User: A histidine sits on an exposed strand of my target, a DUF3221 domain-containing protein from Paenibacillus. How does this minibinder meet that site?

Target: MILFASLLGLCGCTTSVNDERVVAKSDHWIVTIDLVYKKGEYEEVPSIQYIGEDLVDEKVEINILHPNNSSTSNTLHVSIKPNEVIQLPTRSSVEDWRDIESVIVTWGVEEEILIFE

Starting binder: MTENERKIVEFAKEVFGEDAEVKHIAKIGEFLYYVVSRVREDGRTVYYKQDVIVSPNGIYSIHEKDRPYTEEEAERVMEELRRLEAEARRRAAQ

Co-folded model of the target and the binder:
Amino acid sequence: MILFASLLGLCGCTTSVNDERVVAKSDHWIVTIDLVYKKGEYEEVPSIQYIGEDLVDEKVEINILHPNNSSTSNTLHVSIKPNEVIQLPTRSSVEDWRDIESVIVTWGVEEEILIFE
Amino acid sequence: MTENERKIVEFAKEVFGEDAEVKHIAKIGEFLYYVVSRVREDGRTVYYKQDVIVSPNGIYSIHEKDRPYTEEEAERVMEELRRLEAEARRRAAQ
Repeated sequence: MILFASLLGLCGCTTSVNDERVVAKSDHWIVTIDLVYKKGEYEEVPSIQYIGEDLVDEKVEINILHPNNSSTSNTLHVSIKPNEVIQLPTRSSVEDWRDIESVIVTWGVEEEILIFE
Repeated sequence: MTENERKIVEFAKEVFGEDAEVKHIAKIGEFLYYVVSRVREDGRTVYYKQDVIVSPNGIYSIHEKDRPYTEEEAERVMEELRRLEAEARRRAAQ
């Protein structure tokens, strides 16, 4: 599993059969998910950027929902500064990768549903 | 128990609740761990597998919320994780 190699993502334009990129945005967050197909599986390569003004120093949970009640939770507990980009763990999925239903970010008592671009 | 393992145990409680019990931690790389936890969820006992990154900047994880394991499934997962950890140790010694 490669978590920080995508931060050096200058090689992220390497050839893949079915590369797609999903971007979802809210007032405080941008979540980007690169979708890569190989060996009959999709890899989700997510990143999150905080675009709010205040330091976030609390648990942040990113829930990515797919159809058929398939979901993942990425949880991080780091101090996040404005505009900081954090690479999240890669996940493999064998179905419904193209139909990401929602992206929801929660932190503290706050919750935002991100809007796909 | 290492410092990173202590952090992982505390983090699991933050993610799954105070009564979550870490059953296995497999170190796969410098920052990467696979973790299996026993979790009380809606009056039931289930298990979750997490990919966990422990770095100088903090701790990160992913788990599949819709894939709770039974105890039997978790035992098989932990057996596989022991193999992966042994392989990782051999590669690190090269």

Reply: The structures and outcomes here all come from comparing computed models, with nothing measured. The binder's fourth strand pairs with the target's, backbone to backbone, from target Ser71 to His77. From the binder's first helix, Phe11, Glu14 and Val15 cover the patch around target Thr75 and His77. Each mutant is compared with the reference, the best design so far.

User: What is the expected binding outcome of G58D with D66S?

Reply: Probably greatly diminished binding, with no reliable placement on the target. Binder Gly58 grazes target His77 and Val78, while binder Asp66, in a loop, rests on target Ser70 and hydrogen-bonds to the Ser71 backbone. Crowding at 58 or a lost bond at 66 could each be responsible.

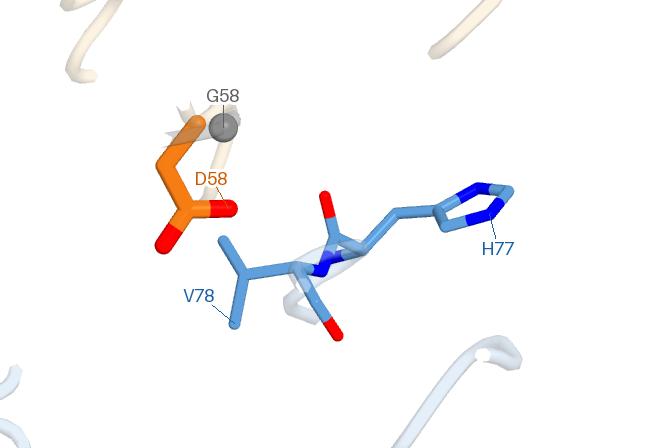
G58D overlaid on the reference pose near target His77 and Val78, with the old side chain gray, the new orange and target residues blue. Throughout, dashed lines are the polar contacts of just the one model drawn; the text goes by what most predictions agree on, which may be fewer bonds.

User: Is F11Y with D51I a gain or a loss?

Reply: A large predicted loss, leaving no dependable complex. In the reference, binder Phe11 lies against target Thr75 and His77, and Asp51, on the binder's third strand, touches target Met1. The added hydroxyl may fit poorly, but neither mutation can be blamed alone.

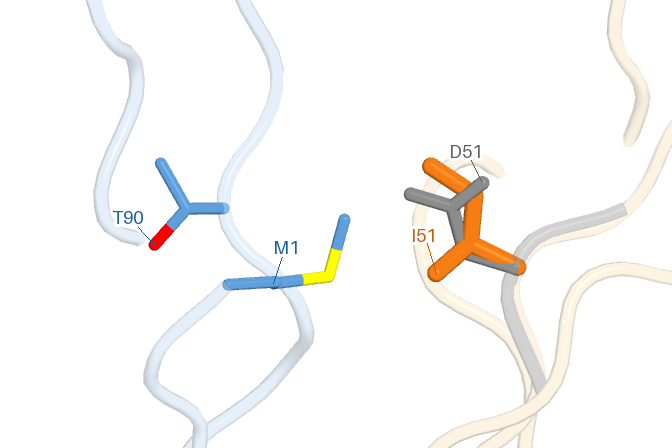
D51I overlaid on the reference pose, with target Met1 and Thr90.

User: How does I53V alter the interaction?

Reply: The modelled interaction is essentially unaltered. Ile53, on the binder's third strand, has no consistent target contact, and the smaller valine only brushes target Pro89.

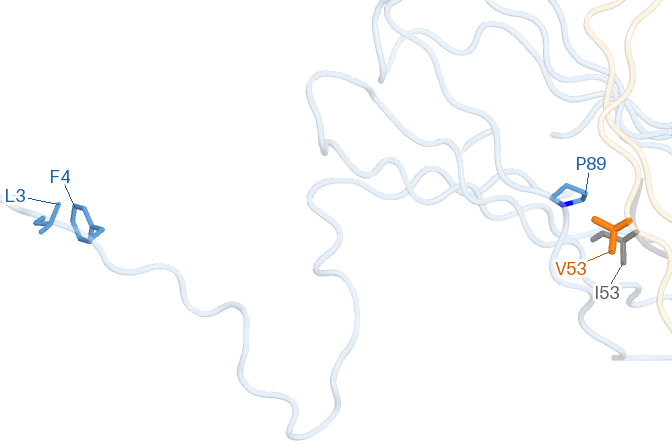
I53V with target Leu3, Phe4 and Pro89.

User: Is E14S a poorer binder than the reference?

Reply: No, it is predicted to be about equivalent. Serine gives up the glutamate's packing against target His77, but keeps a hydrogen bond to it and a backbone hydrogen bond to target Lys59. The long side chain apparently adds little.

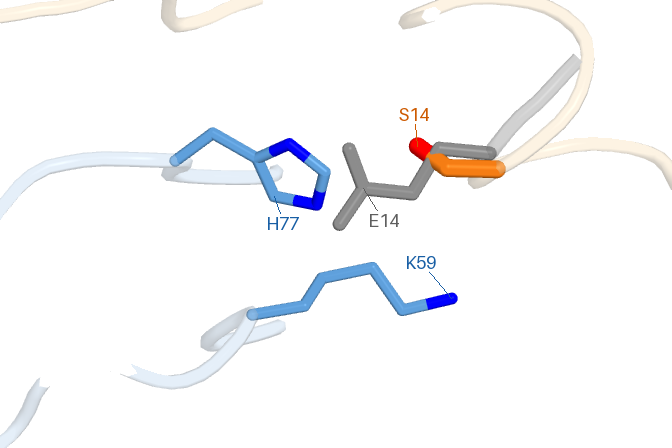
E14S with target Lys59 and His77.

User: What outcome is expected for L32K?

Reply: Probably unchanged binding. Neither leucine nor lysine engages the target steadily from this spot on the binder's second strand. Binder Lys65 picks up contact with target Thr72 to no evident benefit, so the starting design remains the reference.

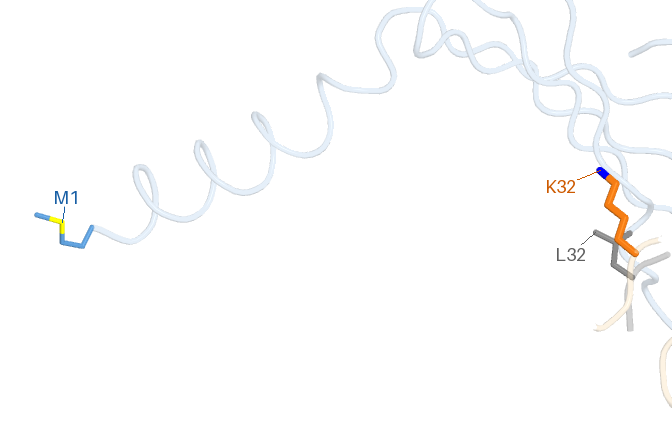
L32K with target Met1.

User: Would you call S61G with I62Q a gain or a loss?

Reply: A predicted gain, and this mutant becomes the reference. On the binder's pairing strand, Gly61 keeps the backbone bond to target Thr75. Binder Ile62 lies against target Thr72, Asn74, Pro89 and Arg91; glutamine packs on just Asn74 and Pro89, but hydrogen-bonds to Asn74 and the Pro89 backbone. Binder Ile59 also settles against target His77. An amide plausibly suits this polar patch, though the two mutations' effects cannot be separated.

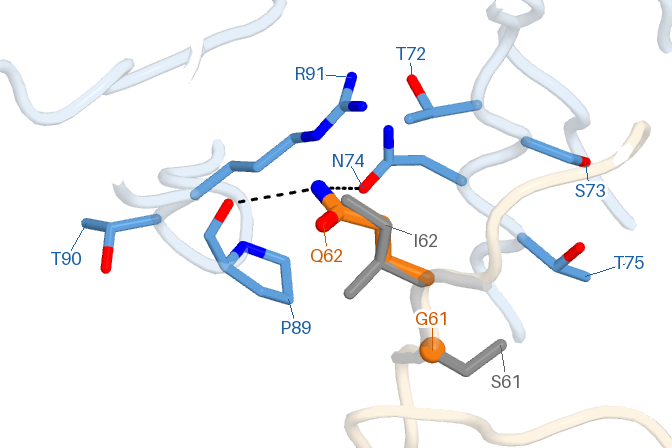
I62Q and S61G with target residues including Asn74, Thr75 and Pro89.

User: What do Y60N and Q62F together do to the interaction?

Reply: The computed interaction is diminished. Binder Tyr60 nestles against target Leu76, Val78 and Ile86, whereas asparagine meets only Pro89. Binder Phe62 lacks glutamine's hydrogen bonds and merely skims target Thr72 and Arg91. The binder shifts: its Glu14 gains a salt bridge to target Lys59, but its Val15 leaves target Thr75, its Glu64 loses a salt bridge to target Arg91, and its Lys65 unpairs from target Ser71. Either mutation could mismatch the local chemistry.

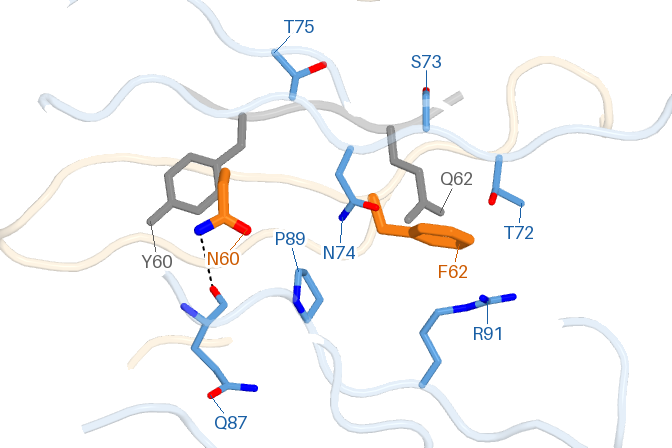
Q62F and Y60N with target residues including Thr72, Asn74, Pro89 and Arg91.

User: Does E14D make a poorer binder than the reference?

Reply: No, a far better one by prediction, and it is carried forward. Binder Glu14 meets target Lys59 through packing and a backbone hydrogen bond; aspartate forms a salt bridge with it and still hydrogen-bonds to target His77. The shorter side chain seems to place the charge better. Binder Tyr60 also gains packing on target Leu88 and Pro89 and a hydrogen bond to the Gln87 backbone.

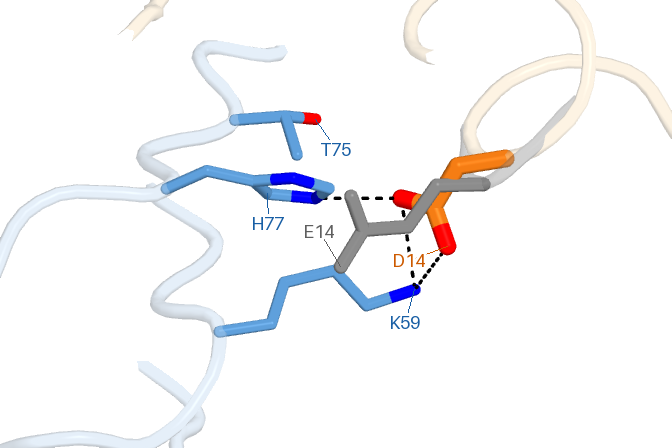
E14D with target Lys59, Thr75 and His77.

User: What should I expect from F11M?

Reply: Probably much weaker binding. Methionine still touches target Thr75 and His77, but binder Asp51 loses the contact it has with target Pro89 in the reference, and binder Tyr60 loses target Leu76 and Gln87. The rigid ring may brace the binder in a way a flexible chain cannot.

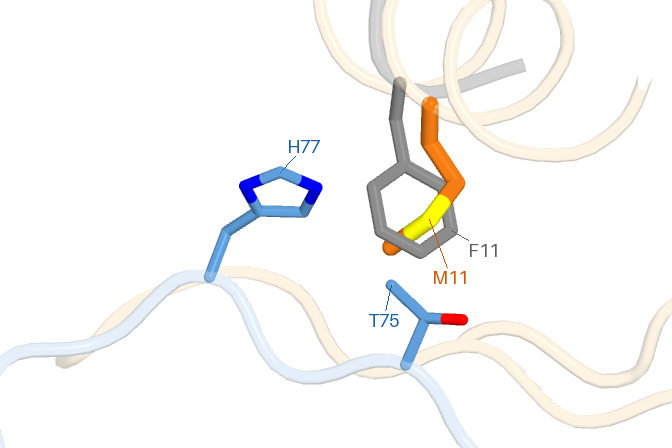
F11M with target Thr75 and His77.

User: Is V15L a gain or a loss, in your view?

Reply: Seemingly a heavy loss in the model. Binder Val15 sits against target Thr75, which leucine hardly reaches despite being larger. Binder Ile53 gains contact with target Pro89, but binder Tyr60 loses target Gln87, Leu88 and Pro89, suggesting that the extra bulk disturbs the fit.

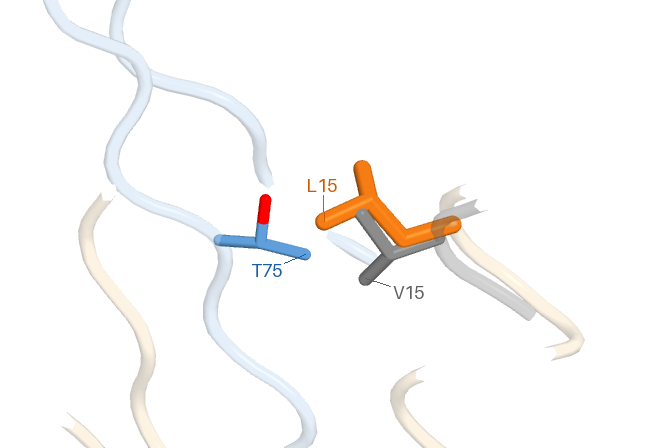
V15L with target Thr75.

User: How does D51T change the interaction?

Reply: The predicted interaction is enhanced, making this the reference. Both residues lie against target Pro89. Binder Glu64 adds packing on target Arg91, while binder Ile59 stops packing on target His77. These contacts do not clearly explain the gain, though an uncharged side chain may be a better neighbor for proline's nonpolar ring.

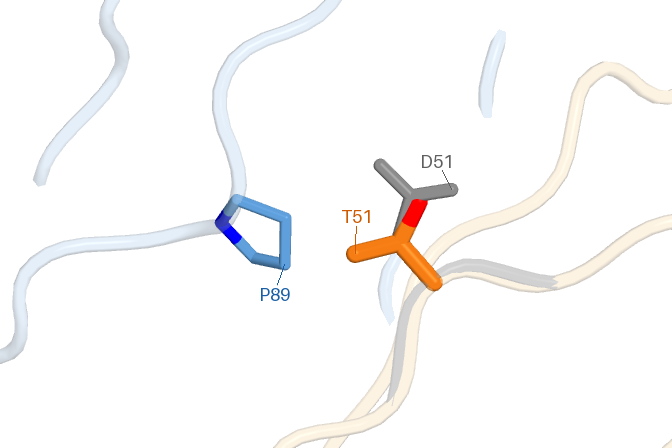
D51T with target Pro89, the earlier binder overlaid on the new pose.

User: Is L84V a poorer binder than this reference?

Reply: No, it is computed to be roughly equivalent, and it is not kept. Position 84 is on the binder's second helix, where neither residue makes lasting target contact.

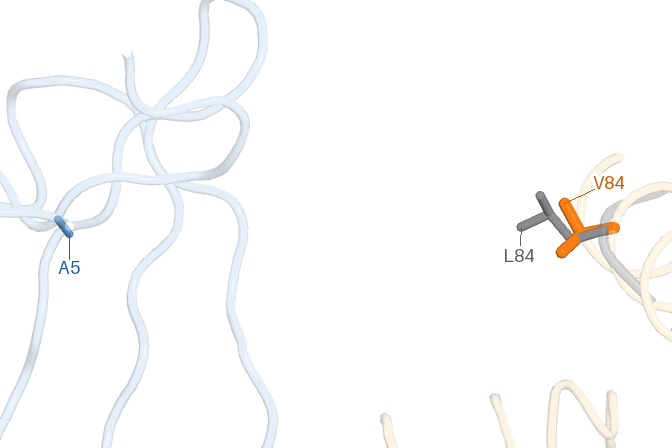
L84V with target Ala5.

User: What is the expected outcome of I59A?

Reply: Probably sharply diminished binding, without a trustworthy docked arrangement. Binder Ile59 pairs with target His77 through its backbone. Alanine could make that bond too, so the contacts leave this unexplained; isoleucine's stronger preference for strands may help hold the backbone in shape.

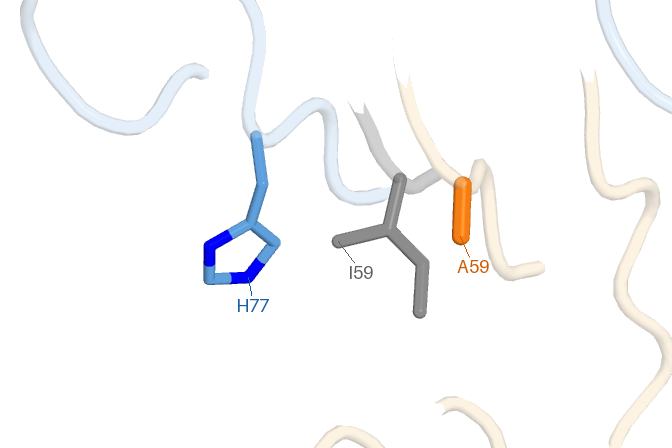
I59A with target His77.

User: Does F11R count as a gain or a loss?

Reply: A severe predicted loss, with no convincing bound position. The binder's ring against target Thr75 and His77 becomes a flexible, positive side chain, which is probably costly to bury, especially near target Lys59.

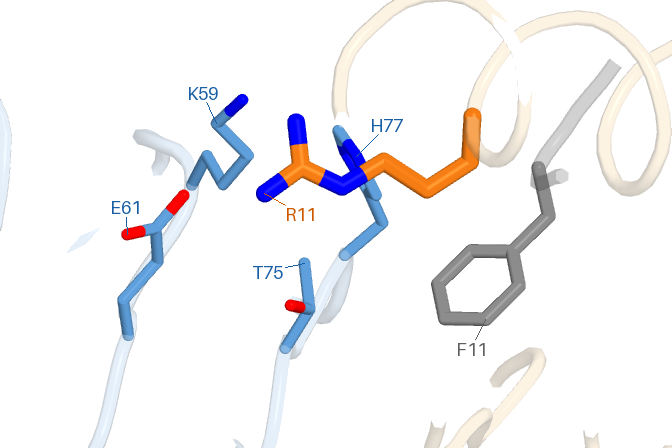
F11R overlaid on the reference pose, with target Lys59, Glu61, Thr75 and His77.

User: How does G61Q affect the interaction?

Reply: The modelled interaction is greatly diminished, and the binder's placement becomes uncertain. Binder Gly61 pairs with the backbone of target Thr75. Serine makes the same bond in the starting design, so there may be room only for a small residue.

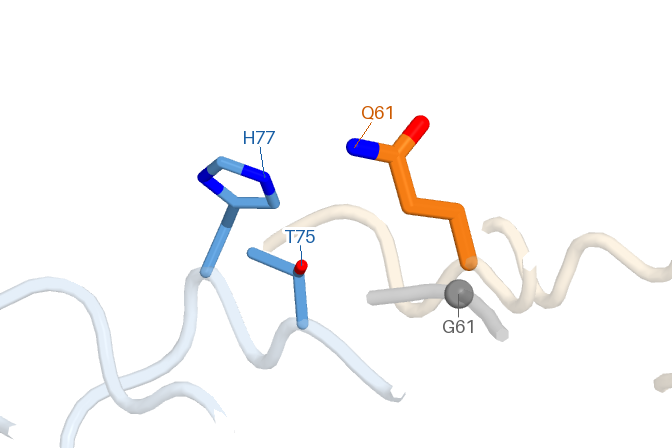
G61Q with target Thr75 and His77.

User: Is F11W with E80V a poorer binder than the reference?

Reply: Yes, it is predicted to be far poorer. Tryptophan keeps the contact with target Thr75 but loses His77. On the binder's second helix, Glu80 has no steady target partner, and valine only grazes target Glu41. The other mutants at position 11 make the larger ring the likelier cause, but E80V cannot be excluded.

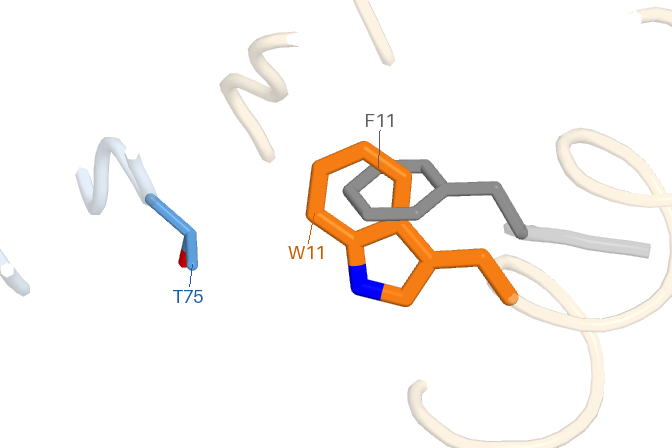
F11W with target Thr75, the reference binder overlaid on the new pose.

User: Which design ranks highest, and what does this target want?

Reply: The design carrying E14D, D51T, S61G and I62Q, which has a confidently predicted interface and ranks far above the start.

Its sequence: MTENERKIVEFAKDVFGEDAEVKHIAKIGEFLYYVVSRVREDGRTVYYKQTVIVSPNGIYGQHEKDRPYTEEEAERVMEELRRLEAEARRRAAQ

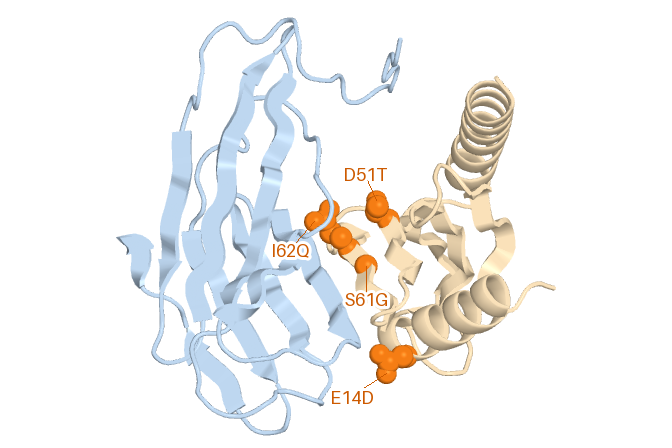
The whole final complex, with the target pale blue, the binder pale orange and side chains that differ from the start as orange spheres.

The predictions favor a binder whose residues 59, 61, 63 and 65 pair with the backbone of target His77, Thr75, Ser73 and Ser71. Along that stretch they favor isoleucine at 59, tyrosine at 60 against the target's hydrophobic patch, a very small residue at 61 and a hydrogen-bonding amide at 62, though the evidence for 60 and 62 comes from paired mutations. Binder Glu64 and Asp66 add polar contacts with target Arg91 and Ser71.

Elsewhere on the binder, they favor Phe11 and compact Val15 over target Thr75, a short acid at 14 between target Lys59 and His77, and neutral threonine at 51 beside target Pro89. They argue against replacing the phenyl ring at 11, adding bulk at 15, putting a long side chain at 61 or trimming 59 to alanine. The mutations at binder positions 32, 53 and 84, which scarcely meet the target, make little predicted difference.